Mutating a helical minibinder against rubrerythrin

The starting design was a 71-residue minibinder with two helices, directed against bacterial rubrerythrin.

Target sequence: MPINFNADEIFEMAIKSERNAVKMYGDLAKKHQSPGISEELLKMAQMEADHANIFVEMRRELPEDMRNTVFDPNDEAAKYLKAVADASIAEGSPEIAEKMTGEESLEEILKLAIELEKQAILFYLGMKDMVPERLGRGKIEEIIKEEQGHIVTLSNRLKAL

Starting design: SQKEKREKQLKMLKRQLKQAEEDLEEAEASDDPNAPERVSALQVIIPALNQQIFIVKILIKLDAYEEAKNQ

Co-folded model of the target and the binder:
Amino acid sequence: MPINFNADEIFEMAIKSERNAVKMYGDLAKKHQSPGISEELLKMAQMEADHANIFVEMRRELPEDMRNTVFDPNDEAAKYLKAVADASIAEGSPEIAEKMTGEESLEEILKLAIELEKQAILFYLGMKDMVPERLGRGKIEEIIKEEQGHIVTLSNRLKAL
Amino acid sequence: SQKEKREKQLKMLKRQLKQAEEDLEEAEASDDPNAPERVSALQVIIPALNQQIFIVKILIKLDAYEEAKNQ
Repeated sequence: MPINFNADEIFEMAIKSERNAVKMYGDLAKKHQSPGISEELLKMAQMEADHANIFVEMRRELPEDMRNTVFDPNDEAAKYLKAVADASIAEGSPEIAEKMTGEESLEEILKLAIELEKQAILFYLGMKDMVPERLGRGKIEEIIKEEQGHIVTLSNRLKAL
Repeated sequence: SQKEKREKQLKMLKRQLKQAEEDLEEAEASDDPNAPERVSALQVIIPALNQQIFIVKILIKLDAYEEAKNQ
């Protein structure tokens, strides 16, 4: 059998990504303490924490027969994820640490946060197709919707600068 | 060769992540007037590095999947 994405490993990666987002938005809220902005960023951090908990629960509820395989007929989700990952690496040609000086403006930080939200959405789109409906595909769809809302919030703040 | 390229990339990203985490710890303990700005930047850089590591790990898995399927 071909090696599929291990469902347990996929959820572990999603959990780690969400926890990184919690830290990012929480820390940005501390830095940017204007009323309204700080409150929005803290709300986004809480939503990412809720997402992490949803993924933890889904991972814990995985049936034993699904821990080593995922449902991916005709390899459509795998082909999609490879295309997204290849495109993401091509677009981010320099290493992020090499581009960042440590003195980035709020504008630059908001643009980077938007890019991270985009990458999460693209990954979760592929992930949801590997998860049967009864095991929480609908919860992943809700998470995607909330990440889309984060992009709108961040974009509005970027325009107001 | 593709596998070796991806493993090299992963190793480099993990080194960058470790360095960024150490830089954050140093900046958090620093009295330098610019330390808070460095902390803020590193707190975005670290999640971005973790996302790139995640992407490379996916590519490694997908390359292995294609290789196994073609055998």

The binder's second helix lay along a largely helical face of the target. Its middle presented mostly nonpolar side chains to target residues including M24, L112, L116 and F123, while its C-terminal end formed salt bridges with target E9, D75 and K82. The first helix contributed a salt bridge from R6 to target D86. All structures and binding effects described here are computed predictions, presumably reasonable but never measured. Every mutation was made in the binder and compared with the current lead, initially the starting design.

1. When P47W was introduced, predicted binding improved greatly, and this design became the current lead. Proline, midway along the second helix, had touched only target M24. Tryptophan also packed against target N20, A21, Y25, A113, L116 and E117 and hydrogen-bonded to S17. Its broad ring probably filled a vacant pocket, and removing proline may also have steadied the helix.

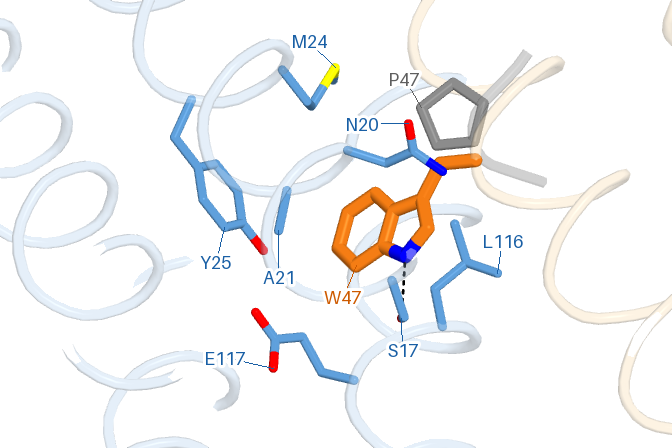
P47W, with the old side chain gray, the new one orange, and target residues including S17, M24 and L116 blue. Throughout, dashed lines are the polar contacts of just the one model drawn; the text counts only contacts that most of the models share.

2. For predicted binding, A41Q was strongly detrimental and was dropped. Alanine had nestled against target G102, E104 and I109, where a loop meets a helix. Glutamine gained a hydrogen bond to the E104 backbone but left I109, and binder R38 lost its salt bridge to target E103. The site seemed too tight for the longer side chain.

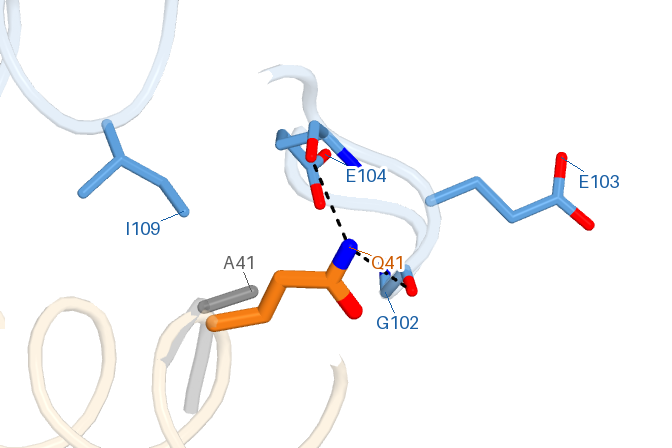
A41Q beside target G102, E103, E104 and I109.

3. The modelled affinity of the R6F design came out behind the current lead, which was retained. Arginine in the first helix had paired with target D86, despite lying near the positive K82. Phenylalanine found no stable partner, so the mutation apparently gave up a salt bridge for nothing.

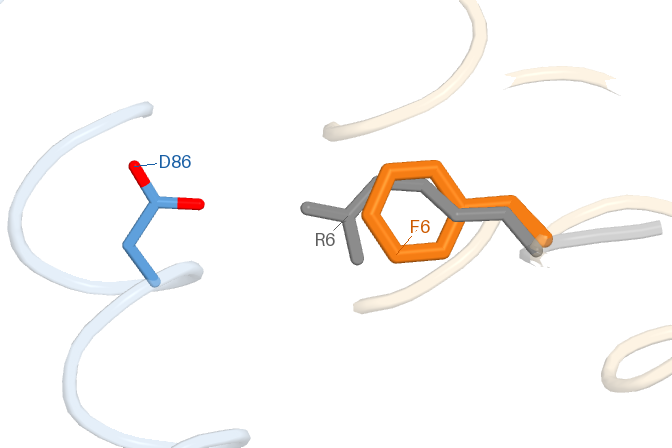
R6F with target D86.

4. When S40Y, A41H and L59N were introduced together, predicted binding declined sharply, and all were discarded. Binder S40 had grazed target D27, L28, K31 and I109, A41 had sat against the G102 loop, and L59 had covered A85 and I89. The new side chains could not be placed reliably. Crowding at 40 and 41 or lost hydrophobic contact at 59 might have been responsible.

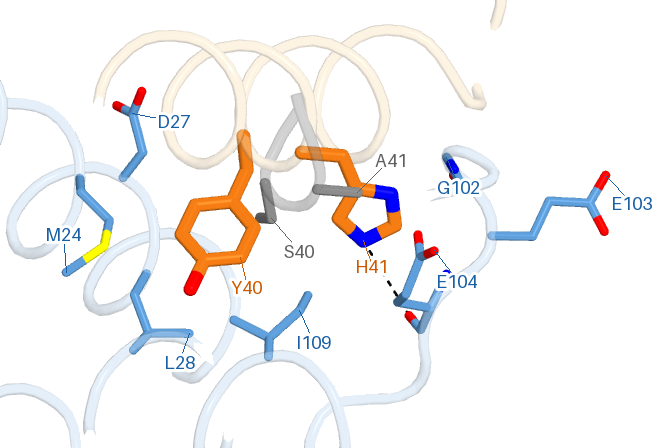
A41H and S40Y near target D27, L28, G102 and I109.

5. V44L was detrimental to computed binding and was not kept. Valine had packed against target M24, I109 and L112, and leucine added M100, A113 and L116. However, binder R38 lost its bonds to target G102 and E103, and binder A41 left I109. The extra bulk may have displaced the preceding turns of helix, showing that more contact need not mean a better fit.

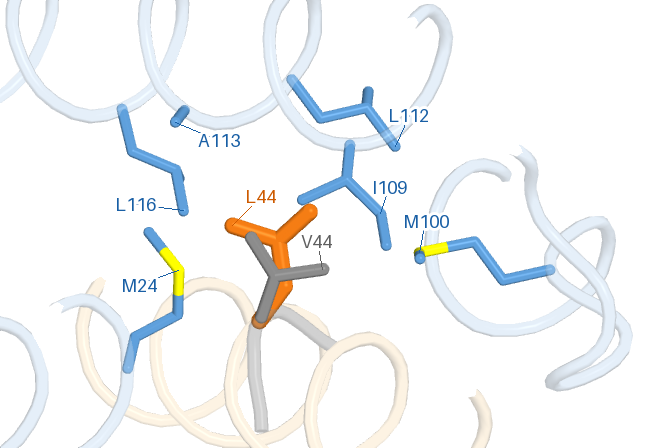
V44L among target M24, M100, I109, L112, A113 and L116.

6. In predicted affinity, Q43S came out ahead and became the current lead. Glutamine had rested on target M24 and D27, whereas serine kept M24 and hydrogen-bonded to D27. Binder E28 also gained a salt bridge to target K23, although binder Q51 lost its hydrogen bond to S17. A shorter polar side chain may have let the helices settle more favorably.

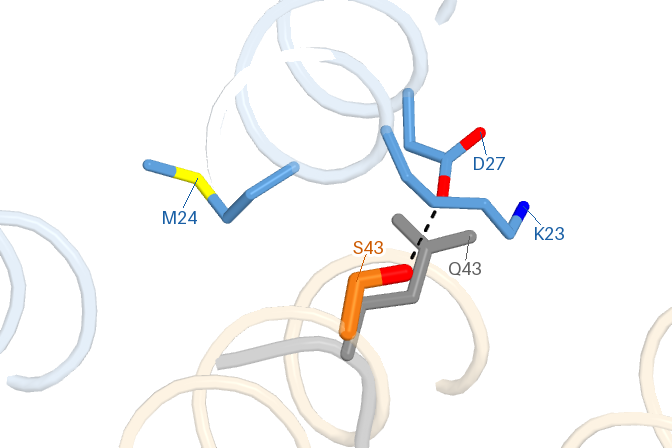
Q43S beside target K23, M24 and D27.

7. With I45Y and W47M introduced together, modelled binding fell steeply, and the current lead stood. Tyrosine at 45 touched target M100, just as isoleucine had. Methionine at 47 retained part of the tryptophan's packing but lost target Y25, A113 and E117 and the hydrogen bonding to S17. An underfilled pocket was the likelier cause, though the mutations were not separated.

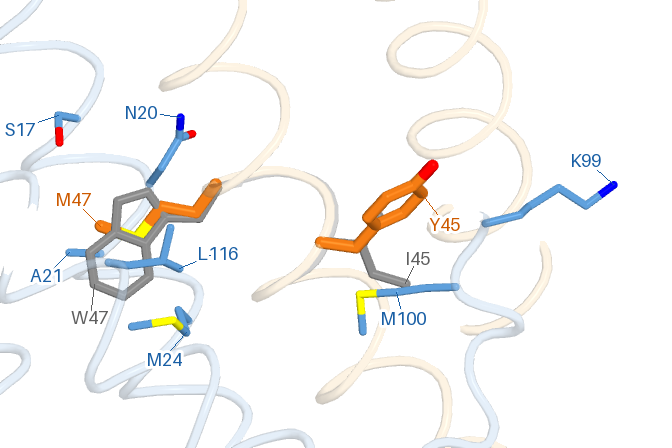
W47M and I45Y with target S17, N20, M24, M100 and L116.

8. Together, R38H and S43I were strongly detrimental to predicted binding, and neither was kept. Histidine preserved arginine's hydrogen bond to the target G102 backbone. Isoleucine reached target L28 but could not reproduce serine's hydrogen bond to D27, and the salt bridge from binder E28 to target K23 disappeared. This charged edge may prefer a polar residue at 43, although R38H could share the blame.

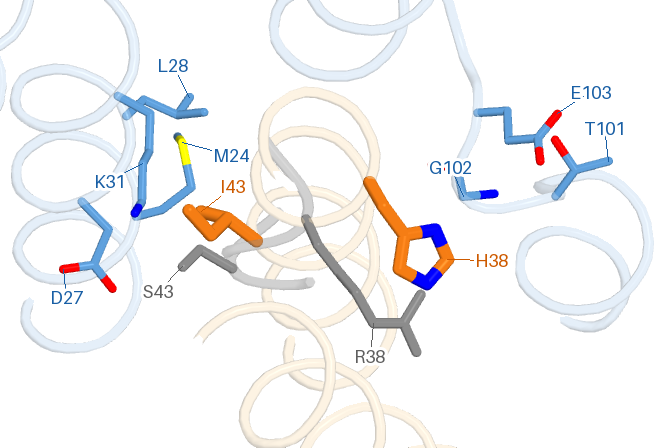
S43I and R38H near target M24, D27, L28, G102 and E103.

9. The expected affinity of the design with E37N and Q51M came out ahead, making it the current lead. At 37, a salt bridge to target K31 became a hydrogen bond. At 51, methionine kept glutamine's contacts with target L116 and Q119 and added A120 and F123. A flexible nonpolar chain plausibly suited that hydrophobic patch, but the gain belonged to the pair.

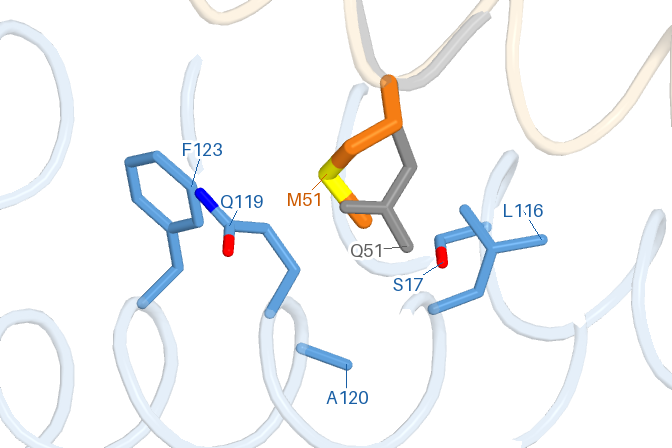
Q51M with target S17, L116, Q119, A120 and F123.

10. When I46L was introduced, predicted binding held steady, and isoleucine was retained. Both side chains merely brushed target N20, so their difference in branching probably mattered little.

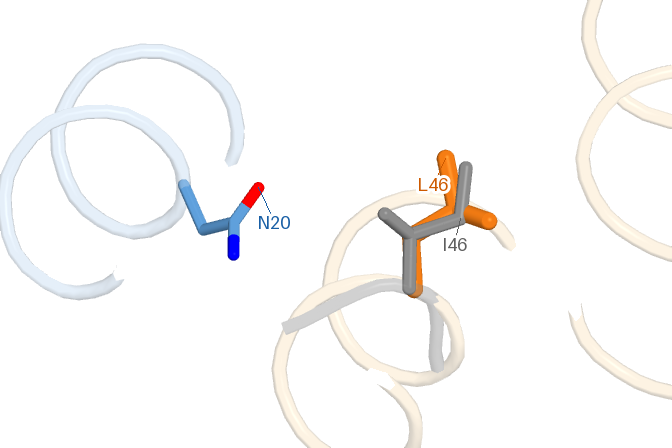
I46L beside target N20.

11. For computed binding, the combination of S43D, L59I and L62Y was beneficial and gave the new current lead. Aspartate traded serine's hydrogen bond to target D27 for a salt bridge to K23, despite the nearby negative charge of D27. Isoleucine at 59 kept target A85 and I89 while shifting from D86 to K82. Tyrosine at 62 kept target A78 and K82 but exchanged F5 and L81 for K79, and binder I58 picked up L81 and A85. No single mutation could be credited. The salt bridge from binder R6 to target D86 was lost, suggesting that it was dispensable here.

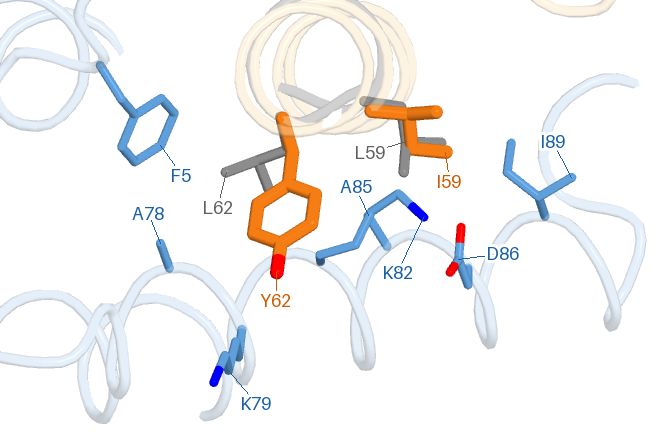
L62Y and L59I with target F5, A78, K79, K82, A85 and I89.

12. In predicted affinity, A48Y came out even with the current lead and was not adopted. Tyrosine kept alanine's contacts with target L112 and L116 and extended to A97 and M100. There was apparently room for a ring, but the contacts did not explain why it brought no gain.

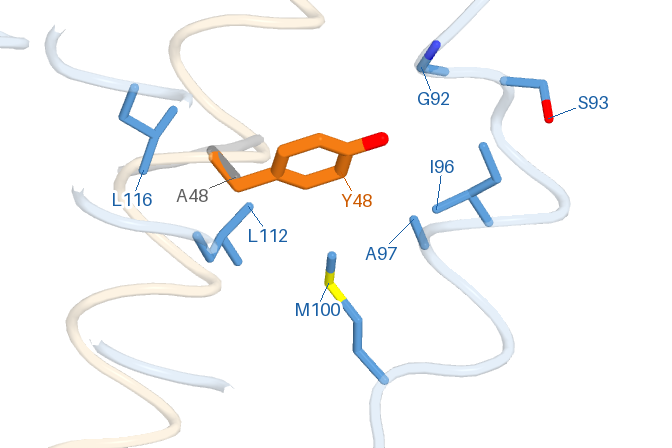
A48Y near target A97, M100, L112 and L116.

13. When A48Y was combined with Y65M, modelled binding again held steady, and neither was carried forward. Tyrosine at 48 made the same contacts as before. Methionine at 65 replaced a hydrogen bond to target D75 with packing on I3, suggesting that this bond near the helix end was replaceable.

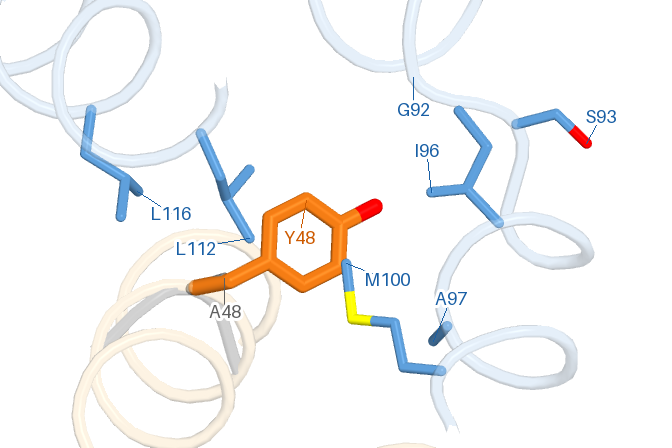
A48Y with target I96, A97, M100, L112 and L116.

14. P36R was neutral for predicted binding, so proline stayed. Near the start of the second helix, proline had only skimmed target K31. Arginine packed against it, but binder N34 lost a hydrogen bond to target E103, perhaps offsetting any benefit.

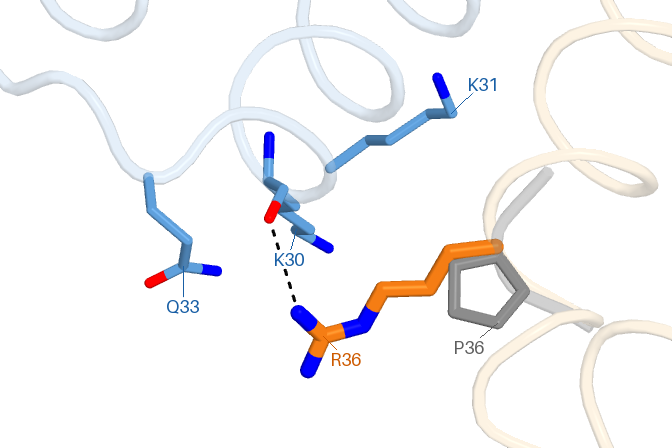
P36R near target K30, K31 and Q33.

15. The computed affinity of the design with I58F, K61W and Y65E came out even, leaving the current lead in place. Phenylalanine at 58 kept target L81 but exchanged A85 and F123 for F5 and K82. Tryptophan at 61 gave up the salt bridge to target E9, packing along I3, N4 and F5 and hydrogen-bonding to the N4 backbone. Glutamate at 65 lost target D75 and made little other contact. Gains and losses may have cancelled.

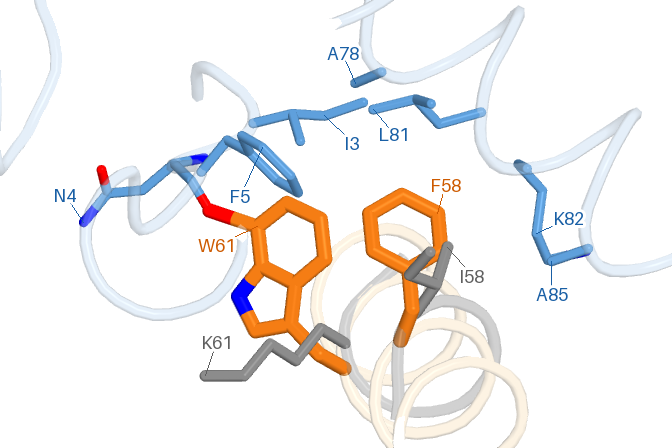
I58F and K61W with target I3, N4, F5, L81 and K82.

16. When K61H was introduced, predicted binding was essentially unchanged, and lysine was kept. Histidine lost the salt bridge to target E9 but retained F5 and added I3. Packing on the target's N-terminal segment seemed an adequate substitute for the charge pair.

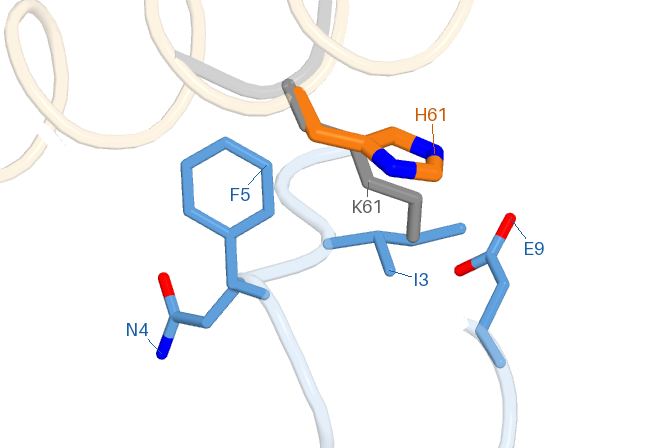
K61H beside target I3, N4, F5 and E9.

The best design overall was design 11, carrying E37N, Q43D, P47W, Q51M, L59I and L62Y. Its interface was modelled confidently, and its predicted binding was far better than that of the starting design.

Final design: SQKEKREKQLKMLKRQLKQAEEDLEEAEASDDPNAPNRVSALDVIIWALNMQIFIVKIIIKYDAYEEAKNQ

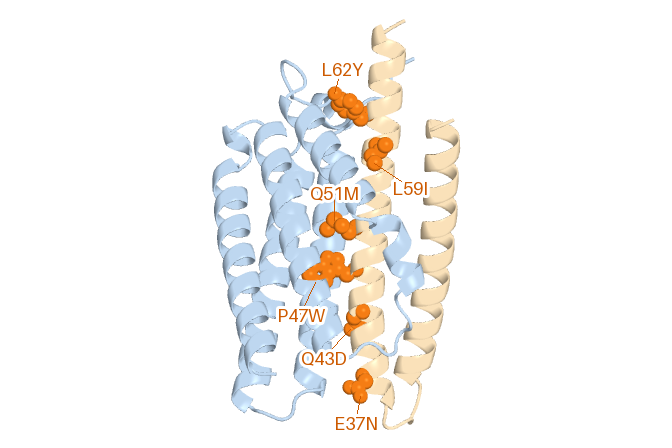
The final complex, with the target pale blue, the binder pale orange and side chains differing from the start as orange spheres.

The predictions favored, above all, tryptophan at binder position 47, packed between target M24 and L116 and hydrogen-bonded to S17. Around it they favored compact residues, alanine at 41 and valine at 44, and a short polar or acidic residue at 43, facing target K23 and D27. Nonpolar side chains at binder 51, 55, 58 and 59 covered the surface formed by target L116, F123, A85 and I89, with tyrosine at 62 lying against A78, K79 and K82, although several of these choices were tested only in combination. Binder positions 36, 46, 48, 61 and 65 tolerated the substitutions tried without predicted gain. The predictions argued against enlarging 41 or 44, against phenylalanine in place of R6 and, less certainly, against shrinking 47 or making 43 hydrophobic.